# An antibody Fv against a Corynebacterium DUF2267 protein

The starting design was an antibody Fv seated on a largely helical surface of a DUF2267 domain-containing protein from Corynebacterium. All structures and binding effects described here were computed, and none was measured.

Target: MSELSDILTKDGTREPVVSDLAESTENSVNNLSGLSGKAIKTAFSGAVKARLNLVKDMTDRLLPHLADRLNPYWQAYQNGKPEGGFGKYLETRSDEVTKDLADLSDERMESIKNSGAQKIYNTFRGKLEGIVEKGLPDLGDIIEKHAS

Starting design: VH: EVQLVESGGGLVQPGGSLRLSCAASGFTLSDYYMNWVRQAPGKGLEWVGEIFKTPRGYTTHYAESVKGRFTISRDDSKNSLYLQMNSLKTEDTAVYYCARDLMPVNPVLNGLDLVDPWGQGTTVTVSS VL: DIVMTQTPLSLSVTPGQPASISCKSSQSLINILGKDSLNWVLQKPGQSPQRLIYEASKRLSGVPDRFSGSGSGTDFTLKISRVEAEDVGVYYCMQEYGLYTFGQGTKLEIK

Binder residues carry the label HC (heavy chain) or LC (light chain), and unlabelled residues belong to the target. Numbering is sequential along each chain.

The target's K119 formed salt bridges with HC E50 and HC D101, lay against HC Y33 and HC F52, and hydrogen-bonded to LC Y100. CDR-H2 reached the acidic D106, E107 and E110, CDR-H3 rested on T123, and CDR-L1 covered a hydrophobic patch around I120. Each variant was built from, and compared with, the best design so far, called the incumbent.

## HC P55G

HC P55 in CDR-H2 rested against D106 and R125. Replacing it with glycine is expected to hurt binding greatly. The variant could not be placed reliably on the target, but glycine probably cost the loop both a packing surface and proline's rigidity.

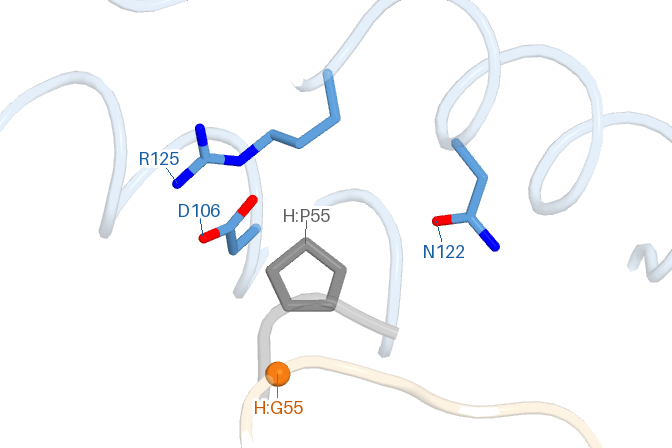
HC P55G is overlaid on the earlier pose near D106, N122 and R125, with the old side chain gray, the new residue orange and target residues blue. These views use one predicted model apiece and draw its polar contacts as dashes; some don't hold up in repeat predictions, and the text doesn't count them.

## HC Y33V

In CDR-H1, HC Y33 lay against K119 and hydrogen-bonded to N122. Valine here is expected to hurt severely. No dependable pose emerged, although a short, branched side chain would plausibly cover less of K119 than a ring did.

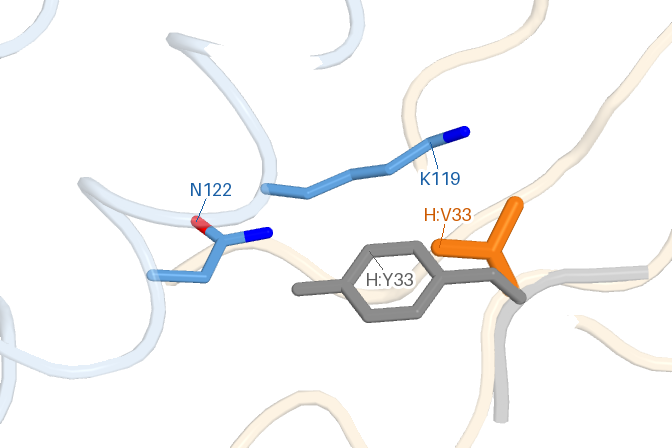
HC Y33V is shown with K119 and N122.

## HC E50R/F52Y and LC L33F

HC E50 paired with K119 and hydrogen-bonded to S115, HC F52 touched Q118 and K119, and LC L33 nestled among A43, F44, I120 and F124. Together, these edits are expected to hurt greatly, and the resulting geometry was uncertain. Repulsion between the new arginine and K119 was a likely cause, though that edit was never tested alone.

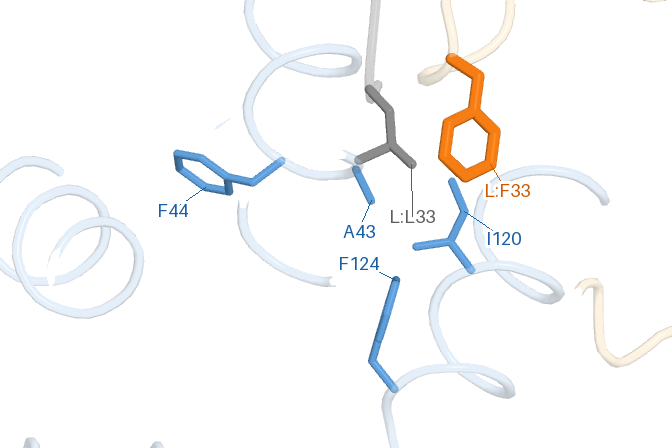
LC L33F appears beside A43, F44, I120 and F124.

## LC E96D/G98R

In CDR-L3, LC E96 grazed G116, while LC G98 lightly touched N114, S115 and G116. The pair of edits is expected to hurt. Arginine may have crowded this stretch of the target, but without a reliable pose the shortened acid could not be excluded as the cause.

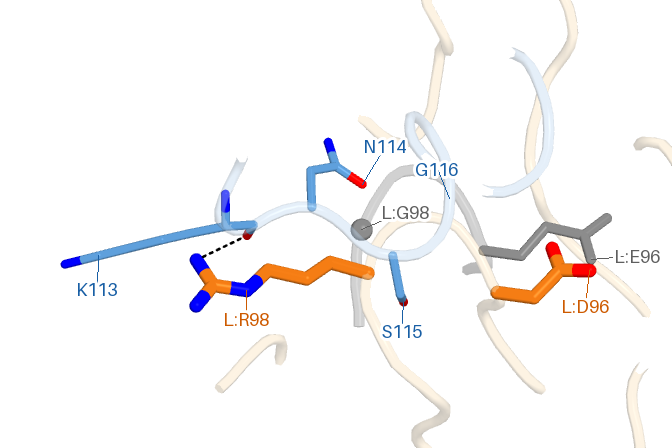
LC E96D/G98R is shown with K113, N114, S115 and G116.

## HC Y33F

This edit removed only the hydroxyl of HC Y33, the residue that touched K119 and bonded to N122. It is expected to hurt badly. The model settled on no trustworthy pose, but the result suggested that the starting design relied on the hydroxyl, which valine had also lacked.

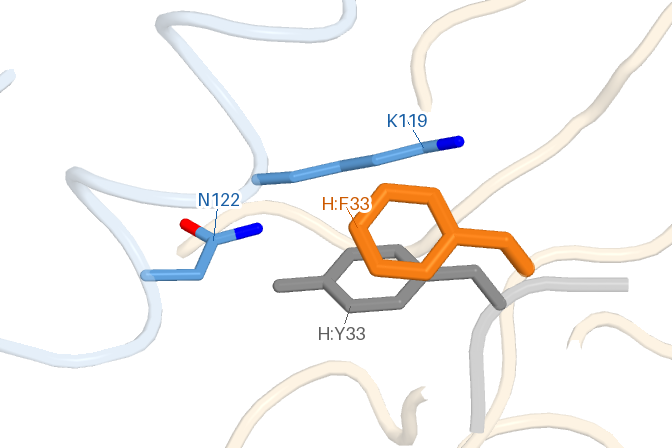
HC Y33F is drawn beside K119 and N122.

## HC V105Q

HC V105 in CDR-H3 only brushed N122 and T123. Glutamine in its place is expected to help, and the variant became the incumbent.

The glutamine itself made equally faint contact. Elsewhere, HC Y33 gained hydrogen bonds to the side chain and backbone of T123, and HC P107 reached F124, while CDR-H2 lost its packing against D106 and LC I32 left L54. The benefit was probably indirect, arising from a small reseating of the loops.

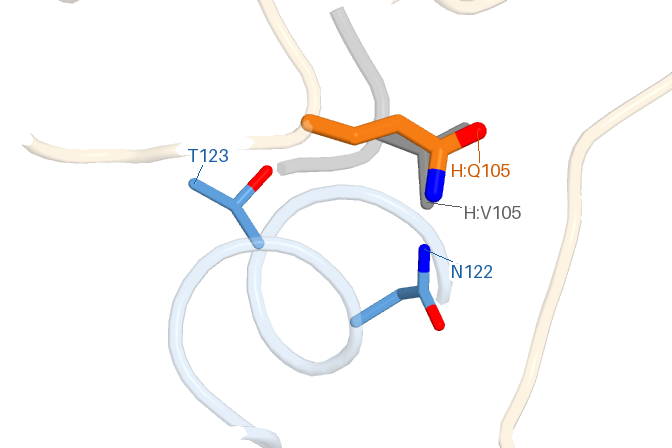
HC V105Q is shown near N122 and T123.

## HC P55F/M103L/G111D

HC P55 now leaned on R125, HC M103 skimmed T123, and HC G111 had no lasting contact. The combination is expected to make little difference, and it was not kept. HC F55, HC L103 and HC D111 merely grazed N122, T123 and K38, respectively, while HC T54 came to rest on N122. Proline thus appeared replaceable in this setting, despite the earlier result with glycine.

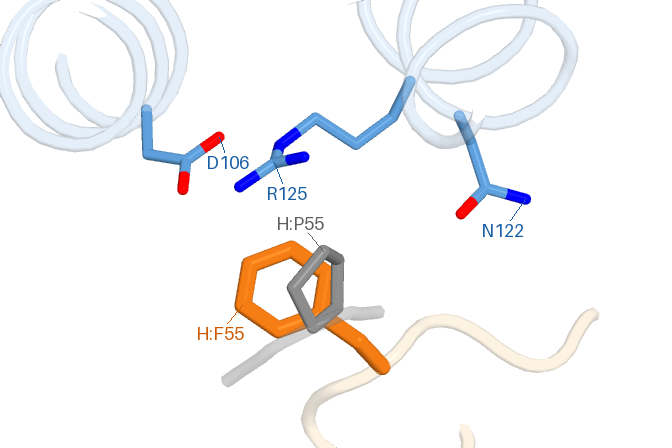
HC P55F appears with D106, N122 and R125.

## HC Y33F on the HC V105Q background

In the incumbent, HC Y33 lay against K119 and hydrogen-bonded to N122, T123 and the backbones of K119 and T123. Removing its hydroxyl is expected to hurt greatly.

Phenylalanine stayed against K119 but made none of those bonds. The pose shifted, the HC K53 backbone lost its bond to N122, and LC I32 and LC L99 parted from A117 and S115. The hydroxyl seemed to help hold this version of the Fv in register.

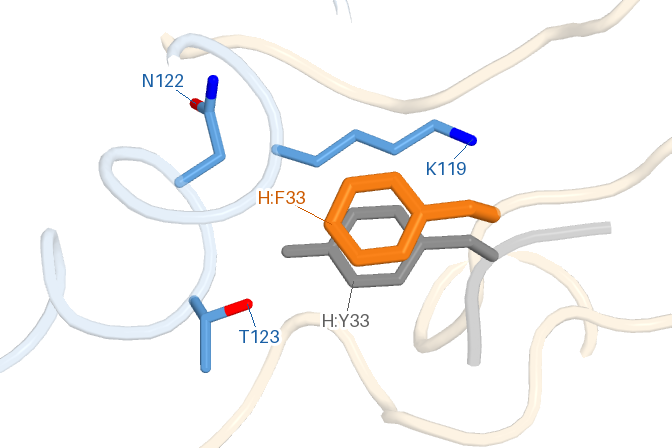
HC Y33F is shown with K119, N122 and T123.

## HC V108E/N110L and LC G98D

HC V108 had only glancing contact with L35 and S36, as LC G98 did with N114 through G116, and HC N110 had no steady partner. These edits are expected to help, and all were carried into the new incumbent.

HC E108 formed a salt bridge with K127, and HC L110 settled on F124. LC D98 lay against N114 and bonded to the S115 backbone. The LC L99 backbone also bonded to S115, whereas HC E50 no longer did. Each new side chain suited its neighbour, so any of them may have contributed.

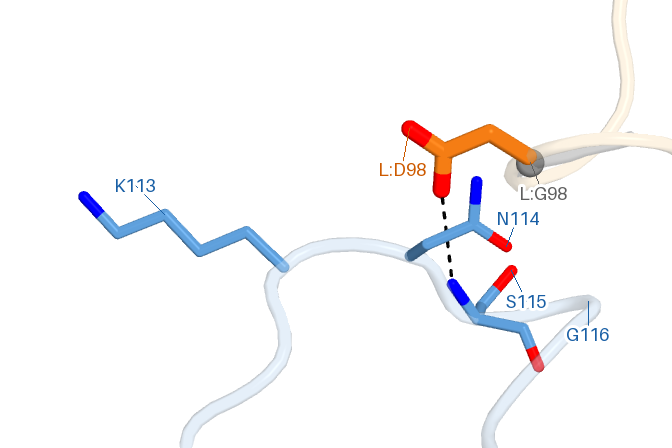
LC G98D is drawn beside K113, N114, S115 and G116.

## LC I32L

LC I32 in CDR-L1 touched A117 and I120. Its isomer leucine is expected to leave binding about the same, so the incumbent stood. Leucine kept A117 but lost I120, while HC E108 gained a hydrogen bond to S36, perhaps an even trade.

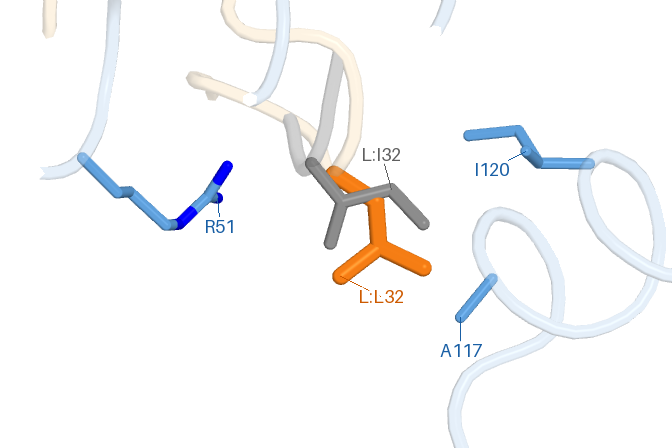
LC I32L appears with R51, A117 and I120.

## HC P107A and LC L33F

HC P107 sat against T123, F124 and K127, and LC L33 against A43 and I120. Changing both is expected to hurt severely.

Alanine made no stable contact, and HC Y33 lost its bonds to T123 and the K119 backbone. The phenylalanine added contacts with A47 and F124, which evidently did not compensate. Loss of the proline was a plausible cause, but LC L33F had also appeared in an earlier poor variant, and neither edit was isolated.

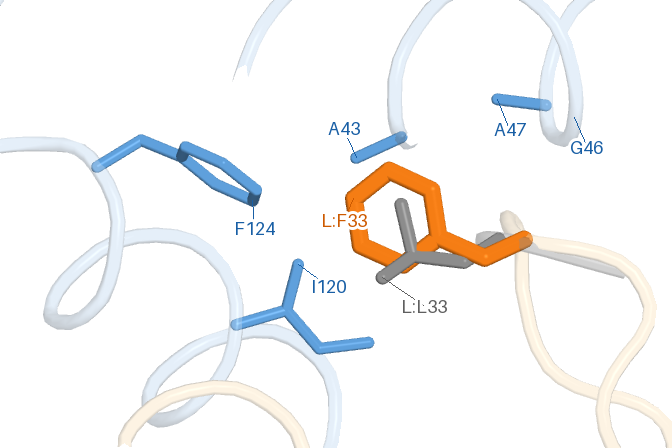
LC L33F is shown among A43, G46, A47, I120 and F124.

## HC Q105T/L110Y

HC Q105 brushed N122 and T123, and HC L110 rested on F124. No appreciable change in binding is expected from these edits, which were set aside. Threonine remained peripheral, tyrosine kept F124 and reached A39, and HC M103 lost its contact with K119. The F124 surface seemed to accept either an aliphatic or an aromatic partner.

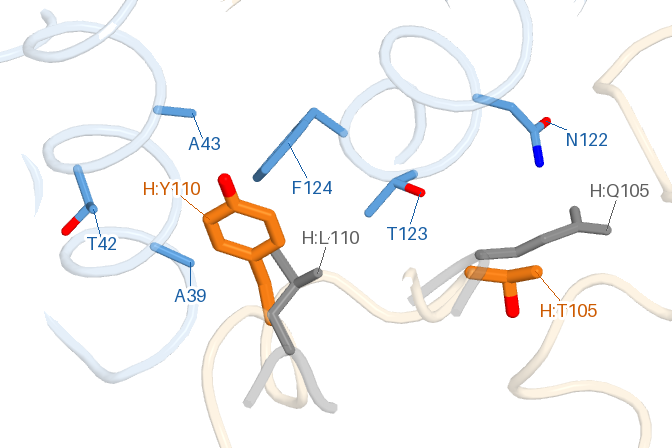
HC Q105T/L110Y is drawn with A39, T42, A43, N122, T123 and F124.

## LC L33G/G34K

LC L33 covered A43 and I120, while LC G34 skimmed G46 and A50. This variant is expected to hurt binding. The new glycine scarcely reached A43, the lysine found no steady partner, and LC I32 slipped off A117. Reduced hydrophobic cover was the likely reason, although the lysine may also have disturbed the loop.

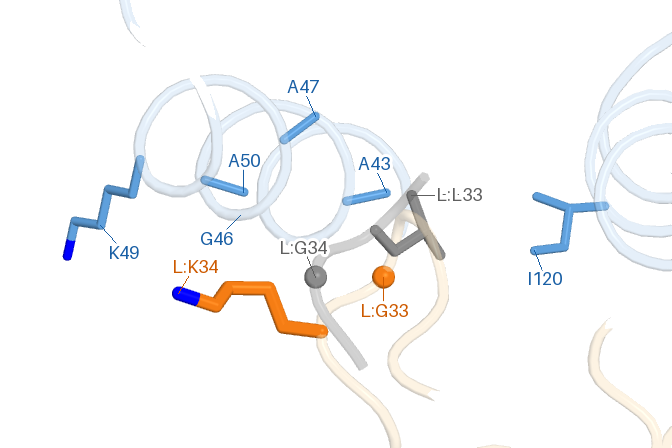
LC L33G/G34K appears near A43, G46, A47, K49, A50 and I120.

## HC T59F/N106Q and LC Y97P

HC T59 had no persistent contact, HC N106 grazed T123, and LC Y97 bonded to G116, backbone to backbone. The set is expected neither to help nor to hurt, and it was not adopted.

Both HC positions stayed peripheral, and the LC P97 backbone bonded to K119. HC E50 regained its bond to S115, possibly offsetting the packing lost between HC R56 and E110, HC M103 and K119, and LC D98 and N114.

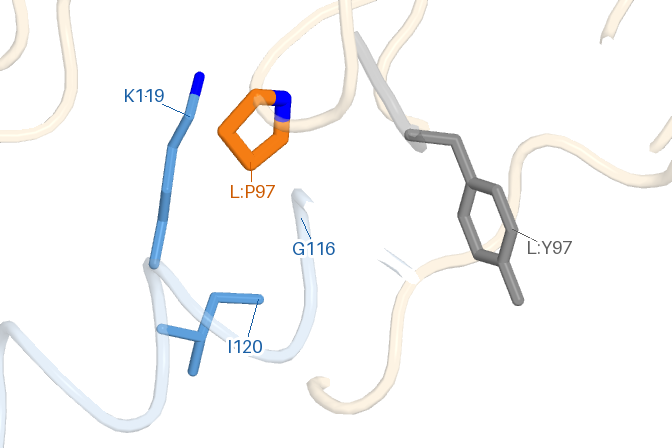
LC Y97P is shown with G116, K119 and I120, with the old binder overlaid on the new pose.

## HC Y33F/R56I

HC Y33 still lay against K119 and hydrogen-bonded to its backbone, N122 and T123, while HC R56 formed a salt bridge with E110. Made together, the edits are expected to help, and the variant became the incumbent.

Phenylalanine kept only the packing against K119, and isoleucine had no steady contact. HC P55 regained D106 and HC P107 reached S36, but HC K53 lost its backbone bond to N122 and HC M103 left K119 and I120. These contacts did not explain the gain. Since HC Y33F alone had twice fared badly, its effect probably depended on HC R56I, on the edits adopted in between, or on both.

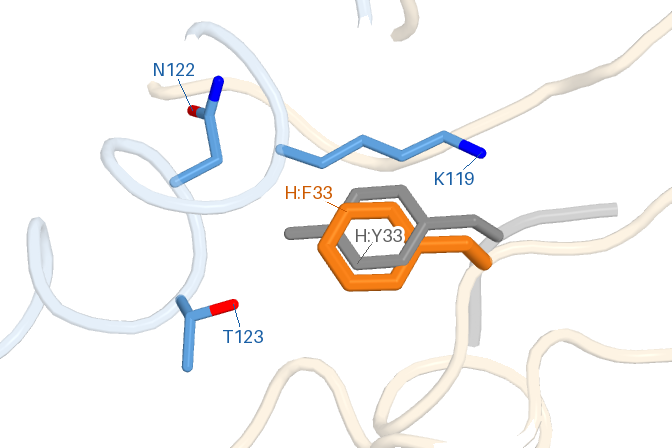
HC Y33F is drawn beside K119, N122 and T123.

## HC Y33F/R56I/V105Q/V108E/N110L and LC G98D

The best design overall carried these six edits and was predicted to bind far better than the start, with a confidently modelled interface.

Final design: VH: EVQLVESGGGLVQPGGSLRLSCAASGFTLSDYFMNWVRQAPGKGLEWVGEIFKTPIGYTTHYAESVKGRFTISRDDSKNSLYLQMNSLKTEDTAVYYCARDLMPQNPELLGLDLVDPWGQGTTVTVSS VL: DIVMTQTPLSLSVTPGQPASISCKSSQSLINILGKDSLNWVLQKPGQSPQRLIYEASKRLSGVPDRFSGSGSGTDFTLKISRVEAEDVGVYYCMQEYDLYTFGQGTKLEIK

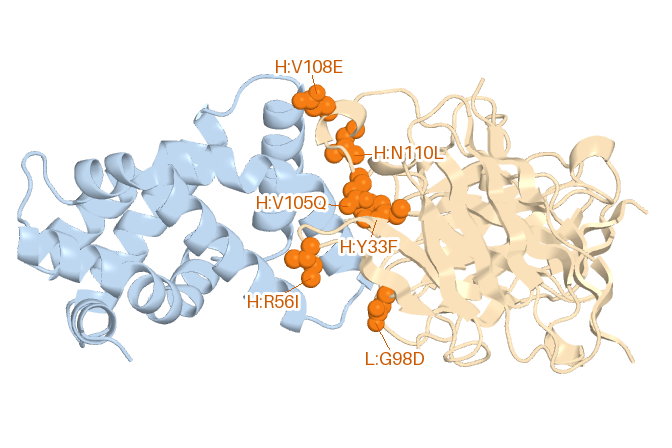
The whole final complex is shown with the target pale blue, the binder pale orange and the side chains that differ from the start as orange spheres.

## What the target wants from a binder

The predictions favored an interface centred on K119, with acids at HC 50 and HC 101 to meet its charge and aromatic rings at HC 33 and HC 52 alongside it. Around this core they favored proline at HC 107 against T123 and F124, and aliphatic side chains at LC 32 and LC 33 over the I120 patch. Further contacts were favored as a group: an acid at HC 108 facing K127, a sizeable hydrophobic residue at HC 110 on F124, and aspartate at LC 98 by the S115 backbone. Glutamine was preferred to valine at HC 105.

The predictions argued against glycine at HC 55 and valine at HC 33. Tyrosine was the safer choice at HC 33, since phenylalanine was favored only alongside HC R56I and the edited CDR-H3 and CDR-L3 loops. On the weaker evidence of combined edits, they also disfavored arginine at HC 50 or LC 98, alanine at HC 107, and glycine or phenylalanine at LC 33.